Scientist: The target is 7,8-dihydroneopterin aldolase from Bacteroidota, an enzyme of folate biosynthesis.

Target sequence: MNGRIALEGLEFHAYHGVYPHERESGNFFEIDIAVETDFTQGAAHDDLRGTVNYETLFKIVKDEMEKPSKLLETVAEKIVSDVLEMLPPVAIVELKISKLNPPIGGKCKKATILLTRRR

Starting minibinder: GEEDEELSAKEILKAARKEAKKARAAGVDEERLEQHMRMLRRLIKENGGDEKFSAKQSKKFLKLIRNWVARLIAQVQ

This is the structural model for those sequences.
Amino acid sequence: MNGRIALEGLEFHAYHGVYPHERESGNFFEIDIAVETDFTQGAAHDDLRGTVNYETLFKIVKDEMEKPSKLLETVAEKIVSDVLEMLPPVAIVELKISKLNPPIGGKCKKATILLTRRR
Amino acid sequence: GEEDEELSAKEILKAARKEAKKARAAGVDEERLEQHMRMLRRLIKENGGDEKFSAKQSKKFLKLIRNWVARLIAQVQ
């Protein structure tokens, strides 16, 4: 029986992007990430050891955001792969990563990659 | 060169407000400007304290501000 643990509205400055100005000065990004896991024992015993620590989830995301990639899809894939590798209790990871104010030549608040991965 | 200045957080934010004023005059949405300013203030706080930023870091902040604002203006024109 799985529950869902989420971090919503994470904000980062990072250097992902294909254009030179993006790699030189960076962009702002917004991330929502959620994992599905059985935290029944953690909840029953009020014990962090029986659940997924969302501080650890944040650190995984932060570490990957510090490694520039050209494609946002590449960043998303790395984050999801790291979560599944480093957090064995996670059954499903859902990631929404957005580049704010993207350089696409038109009015657009966010360019977004949505990725869901099952173990 | 001429952009070898070490800037304080206050000086960088002043430059950001000046650029935001240009964007506002061009018709850029206030919500988008406020989001940019909030994230910039947080970024500056996390990377600095009571001292000036290095010339390299100051230049990066100024480029970030200018590129962000230019893209916002281009999107409404």

Where is the site?

Colleague: It spans target strand residues E11, H13 and F28, a helical stretch from H21 to S25, and the region from L100 to K109, mostly loop. The binder's second and third helices cover it. All structures and binding outcomes here are computational estimates, with nothing measured.

Scientist: What does D29E+M39L+Q57K+N67H do to the starting binder?

Colleague: It ranks better and becomes the current lead. The longer E29, in a binder loop, gains a salt bridge to target K107. On helix 3, H67 keeps the hydrogen bond to target S25 and adds packing against H21. On helix 2, L39 still meets target E11 and F28 but leaves L100, while K57 makes no lasting contact. The added contacts may explain the gain.

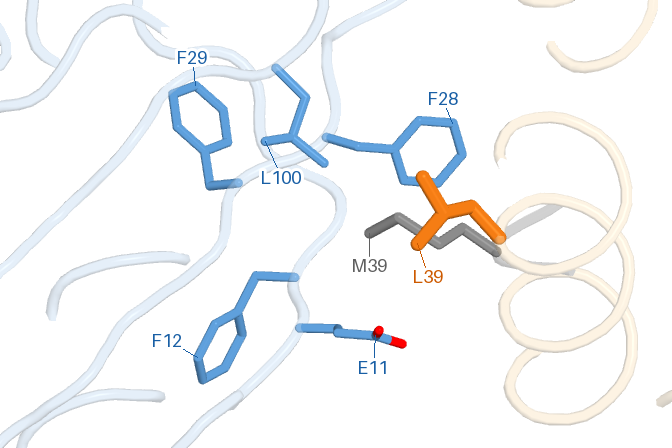
M39L beside target E11, F28 and L100, with the old side chain gray, the new one orange and target residues blue. Throughout, dashed lines are the polar contacts of just the one model drawn; the discussion ignores those that don't recur across predictions.

Scientist: And L43I+R71Y?

Colleague: Predicted binding is far weaker, with no reliable pose. In the current lead, L43 rests on target H13 and F28, while R71 hydrogen-bonds to target N27 and the N101 backbone and lies against P103. Tyrosine probably cannot reproduce that network, and isoleucine's early branch may fit poorly.

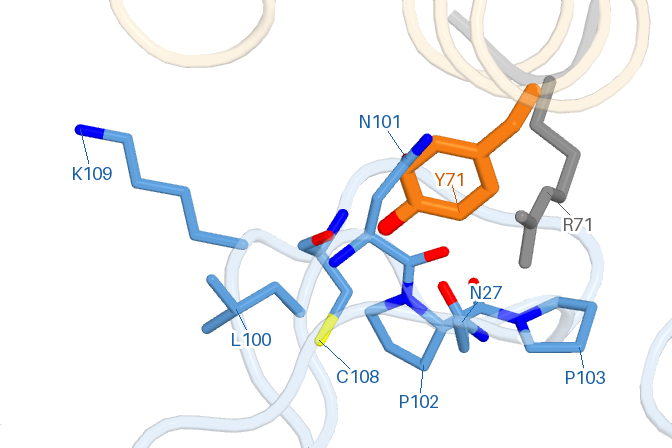
R71Y, overlaid on the earlier design's pose, near target N27, N101 and P103.

Scientist: How does L39F+W68T fare?

Colleague: It ranks worse, and its placement is uncertain. W68 on helix 3 covers target F28, L100 and N101, which little threonine could hardly do. Phenylalanine may also crowd the space L39 fills beside target F28.

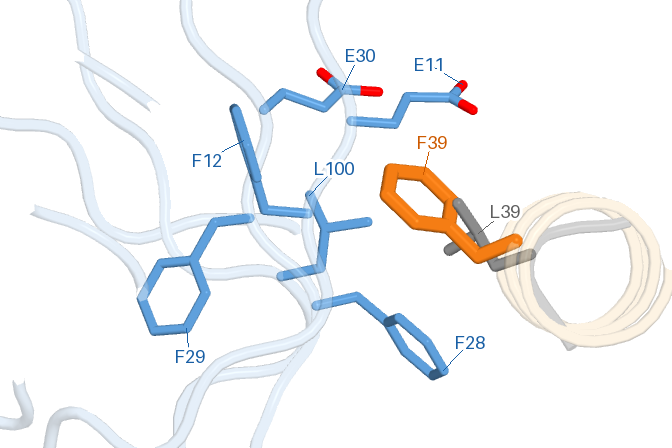
L39F near target E11, F28 and L100.

Scientist: What about R32Y+K60W?

Colleague: The ranking is essentially unchanged, so the current lead stays. Y32 on helix 2 gives up hydrogen bonds to target N101 and the C108 backbone and leans on K109. Where K60 only grazed the target, W60 on helix 3 meets H13 and Y15, hydrogen-bonding to the latter. Gains and losses may cancel.

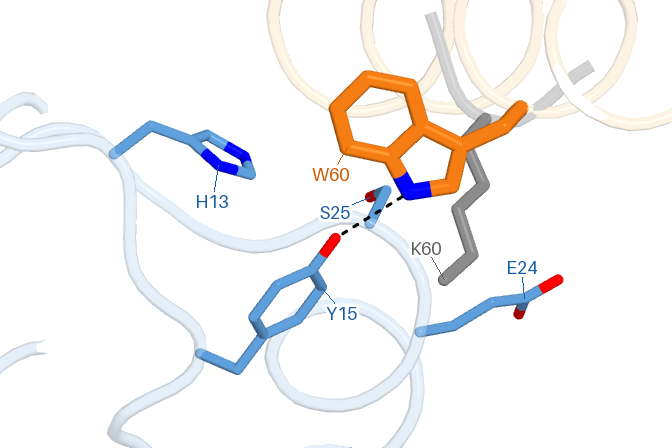
K60W beside target H13, Y15, E24 and S25.

Scientist: What happens with E29D+L39M+R71Q?

Colleague: The predicted effect is negative, and no dependable pose emerges. Positions 29 and 39 revert to their starting residues, putting the bridge to target K107 at risk. Glutamine is shorter than R71 and may not span target N27 and N101.

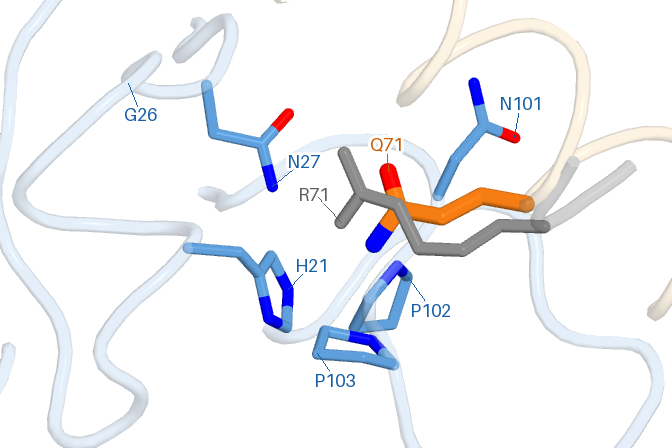
R71Q near target N27, N101 and P103.

Scientist: And R32A+L72E?

Colleague: That is a poorer predicted binder, without a clear pose. Alanine cannot supply R32's hydrogen bonds, and glutamate puts a charge where L72 on helix 3 rests against target N101. Since the Y32 mutant held its rank without those bonds, I hesitate to blame their loss alone.

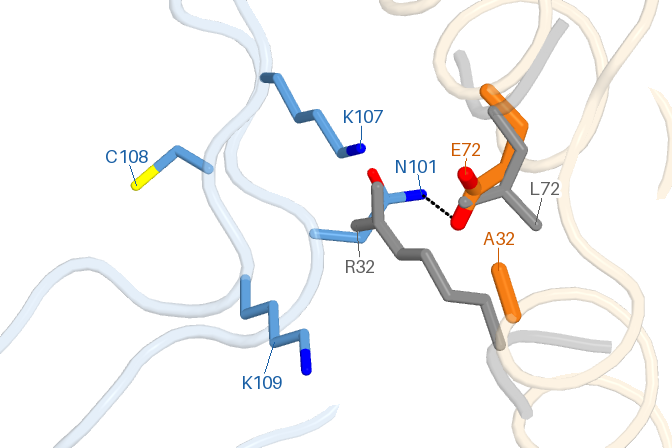
R32A and L72E near target N101, C108 and K109.

Scientist: How about L43I+L64Q?

Colleague: It ranks far worse, and the pose is unresolved. Both leucines sit against target H13 and F28, with L64 also touching S25. Polar glutamine may weaken that packing. L43I appears in another sharp drop too, making it suspect, though it is never tested alone.

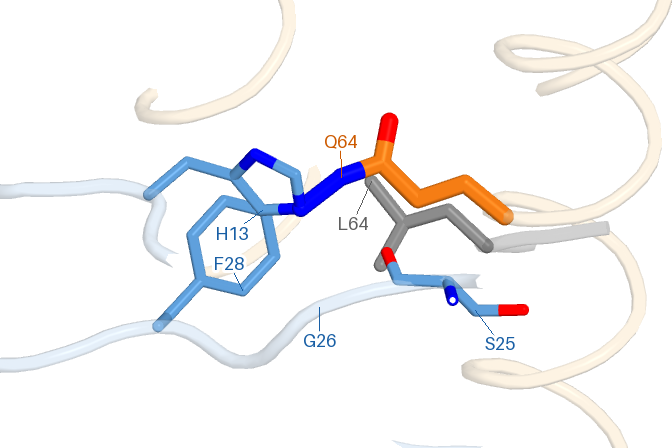
L64Q beside target H13, S25 and F28.

Scientist: What comes of E29V+L39F+L40F?

Colleague: Predicted binding is much weaker, with no trustworthy placement. Valine cannot form a salt bridge with target K107. L39 lies against target F28 and L40 just brushes it, so adjacent phenylalanines may overfill this part of helix 2.

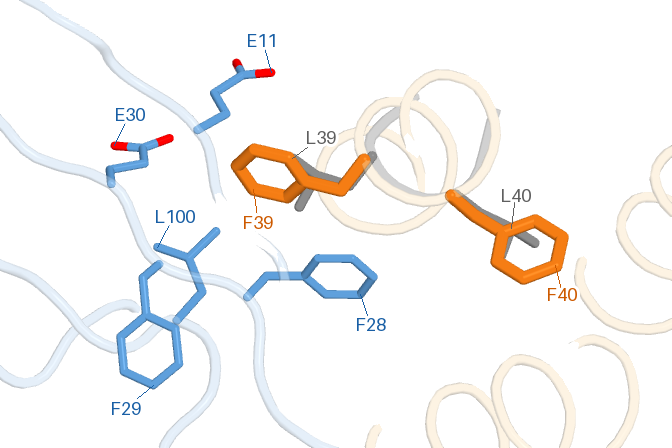
L39F and L40F near target E11, F28 and L100.

Scientist: And just E29D+L39M?

Colleague: The pair is predicted to impair binding, and leaves the pose uncertain. The shorter aspartate may fall short of target K107, or flexible methionine may suit F28 less well. These reversions cost something even with R71 intact, so the earlier drop cannot be pinned on R71Q.

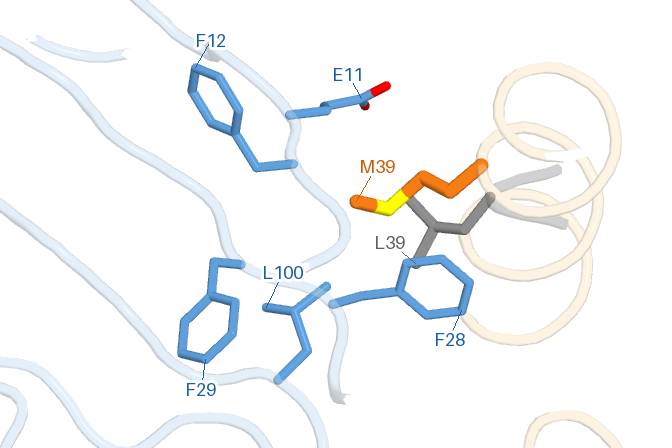
L39M beside target E11, F28 and L100.

Scientist: What does R42A+Q75F do?

Colleague: This mutant ranks far worse and has no convincing pose. Alanine removes helix 2's salt bridge from R42 to target E11. On helix 3, Q75 hydrogen-bonds to target N101 and lies along G106 and K107, a polar setting that probably suits an amide better than a phenyl ring.

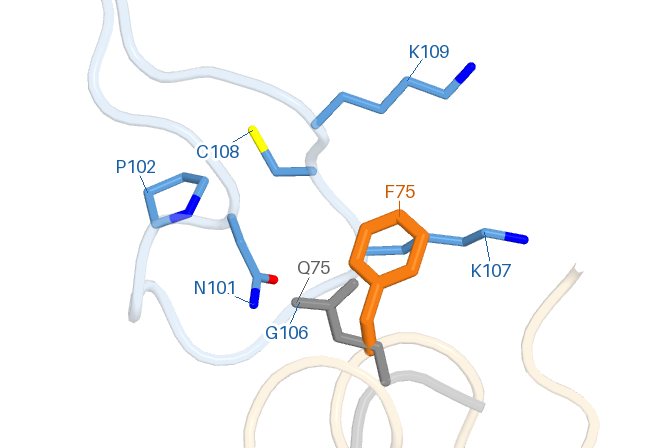
Q75F, overlaid on the earlier design's pose, near target N101, G106 and K107.

Scientist: And L39M+R66K+H67N?

Colleague: Predicted binding is weaker, and the binder cannot be placed reliably. R66 has no lasting target contact, so the reversions are likelier causes. Asparagine may forfeit H67's packing on target H21, and methionine again replaces leucine beside target F28.

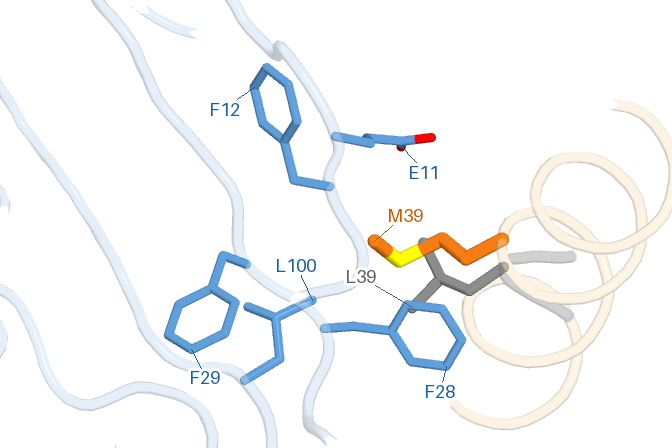
L39M near target E11, F28 and L100.

Scientist: What about E29H+L39F?

Colleague: The predicted effect is strongly negative, with the pose in doubt. Histidine lacks the negative charge that pairs with target K107. Every mutant carrying L39F has dropped, which suggests limited room by target F28, although each has other substitutions.

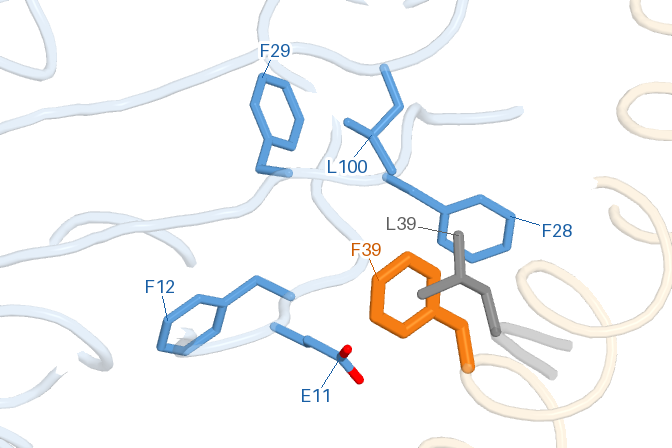
L39F beside target E11, F28 and L100.

Scientist: How does L43H+L64I+W68Q fare?

Colleague: It is a better predicted binder and becomes the current lead. H43 keeps the packing on target H13 and F28, while I64 keeps H13 and S25 but leaves F28. Q68 gives up tryptophan's contacts with target L100 and N101, yet still touches F28 and hydrogen-bonds to the G26 backbone. So position 68 need not be aromatic, perhaps because glutamine reaches a backbone partner that threonine could not.

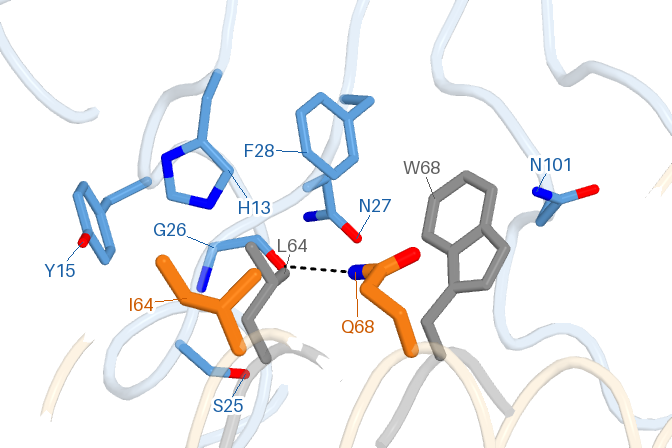
L64I and W68Q among target H13, S25, G26 and F28.

Scientist: And N47Q+K63L?

Colleague: This ranks better and takes over as the current lead. Position 47 makes no lasting target contact either way. L63 on helix 3 lies against target E24, as lysine did, and binder K60 gains a hydrogen bond to the E24 backbone. That bond may help, as may leucine's liking for helices, but the contacts explain little.

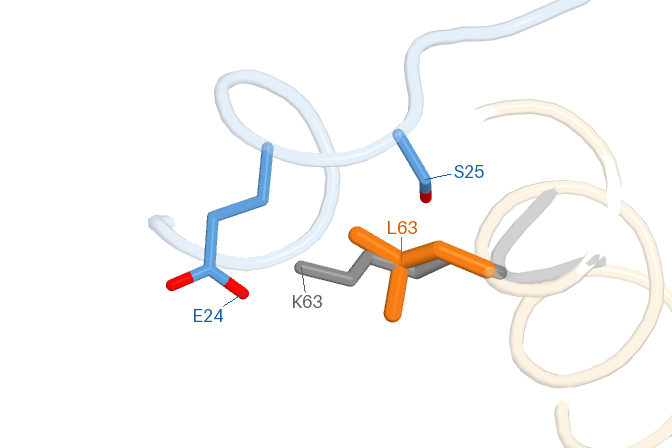
K63L beside target E24 and S25.

Scientist: What happens with E31Q+R42W+K60E+Q68M?

Colleague: Predicted binding is far weaker, and no firm pose is found. Tryptophan cannot keep R42's bridge to target E11, and methionine cannot replace Q68's bond to the target G26 backbone. E60 also brings a negative charge near target E24. E31 only skims target K109, so it may matter less.

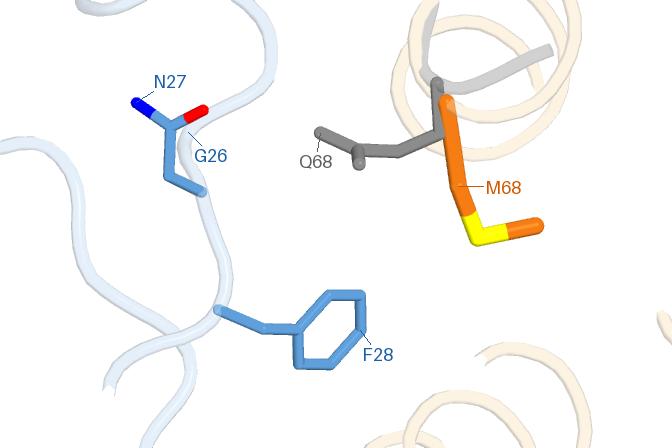
Q68M near target G26, N27 and F28.

Scientist: How about E2L+H43L+R66K?

Colleague: It ranks about level, and the current lead is kept. Positions 2 and 66 stay clear of the target, and L43 meets target H13 and F28 just as histidine does. This suggests the earlier gain with L43H owed more to positions 64 and 68.

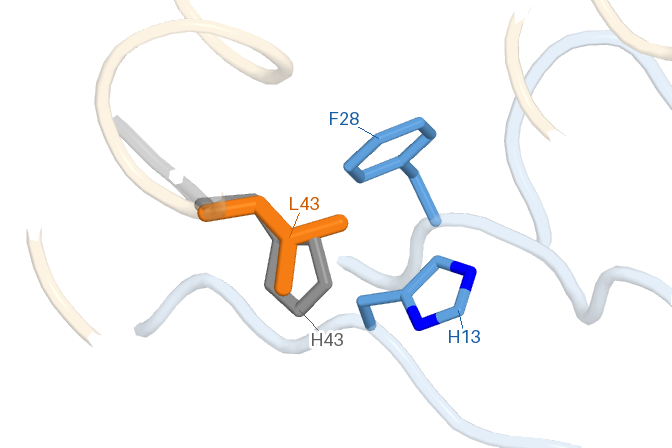
H43L against target H13 and F28.

Scientist: And E31K+R32L+R38G+I64W?

Colleague: That is a much poorer predicted binder, with no settled pose. Glycine removes R38's salt bridge to target E11 and may loosen helix 2. L32 cannot hydrogen-bond to target N101, K31 may repel target K109, and tryptophan could crowd target H13 and S25. Their shares cannot be separated.

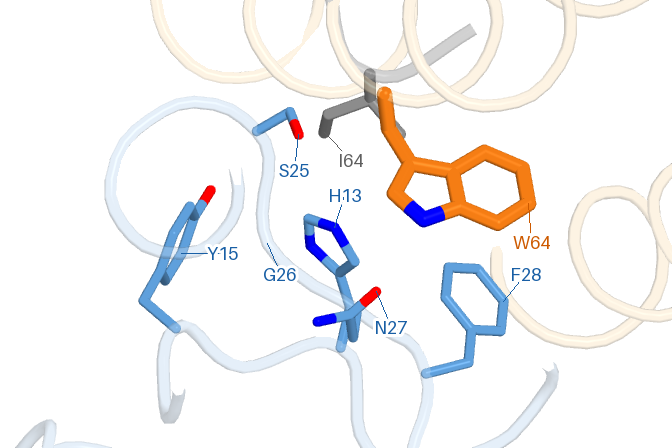
I64W near target H13, S25 and F28.

Scientist: What does H36F+R42N do?

Colleague: It is predicted to improve binding and becomes the current lead. F36 on helix 2 only brushes target F28, and N42 loses the salt bridge, scarcely reaching target E11. The contacts do not explain the gain. R42's bridge appears dispensable here, perhaps because R38 still pairs with E11, so its loss need not explain the R42A and R42W mutants.

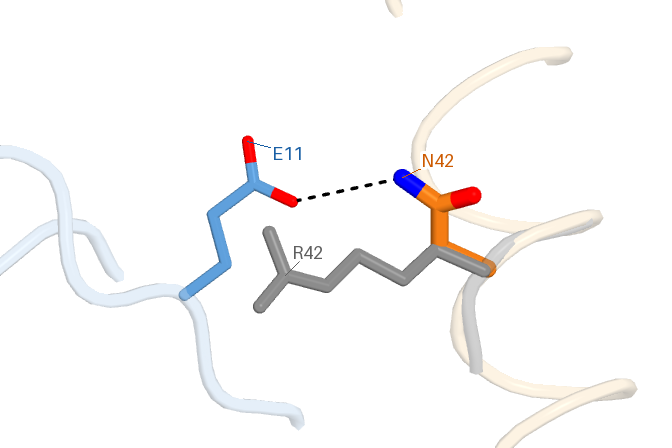
R42N beside target E11.

Scientist: And E29D+R38Q+L63E+L72V?

Colleague: It ranks far worse. D29 loses the bridge to target K107, and Q38 loses the one to target E11. E63 leaves the like-charged target E24, and the smaller V72 hardly reaches target N101. Losing both charge pairs and packing plausibly explains the drop.

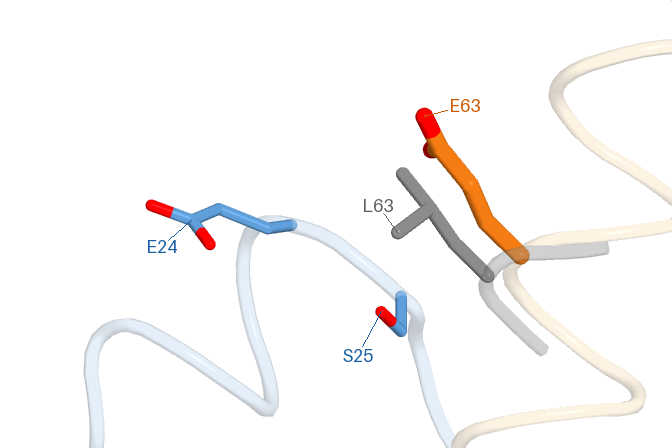
L63E near target E24 and S25.

Scientist: Which design is best overall?

Colleague: The one reached with H36F+R42N. It ranks far better than the start, has a confidently predicted interface, and carries D29E+H36F+M39L+R42N+L43H+N47Q+Q57K+K63L+L64I+N67H+W68Q.

Final sequence: GEEDEELSAKEILKAARKEAKKARAAGVEEERLEQFMRLLRNHIKEQGGDEKFSAKKSKKFLLIIRHQVARLIAQVQ

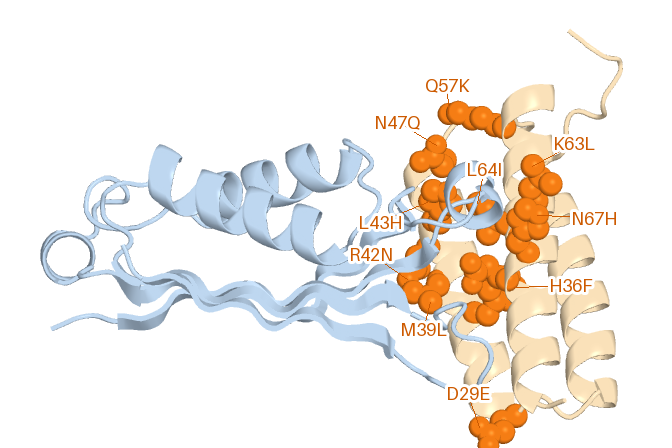
The final complex, with the target pale blue, the binder pale orange and side chains that differ from the start as orange spheres.

Scientist: So what does this target want from a binder?

Colleague: The predictions favor moderately sized side chains around target H13 and F28: leucine at binder position 39, histidine or leucine at 43, isoleucine or leucine at 64, and glutamine at 68. Binder L63 and H67 cover the target helix from H21 to S25.

Around that center, they favor complementary charges, with binder E29 and E31 facing target K107 and K109, and binder R38 facing target E11. Target N101 and its neighbors take hydrogen bonds from binder R32, R71 and Q75, plus packing from L72. Position 42 needs no charge.

They disfavor designs with phenylalanine at 39, isoleucine at 43, glutamine or tryptophan at 64, a shortened acid at 29, or new acids near target E24. Because the substitutions come in groups, these preferences remain inferences.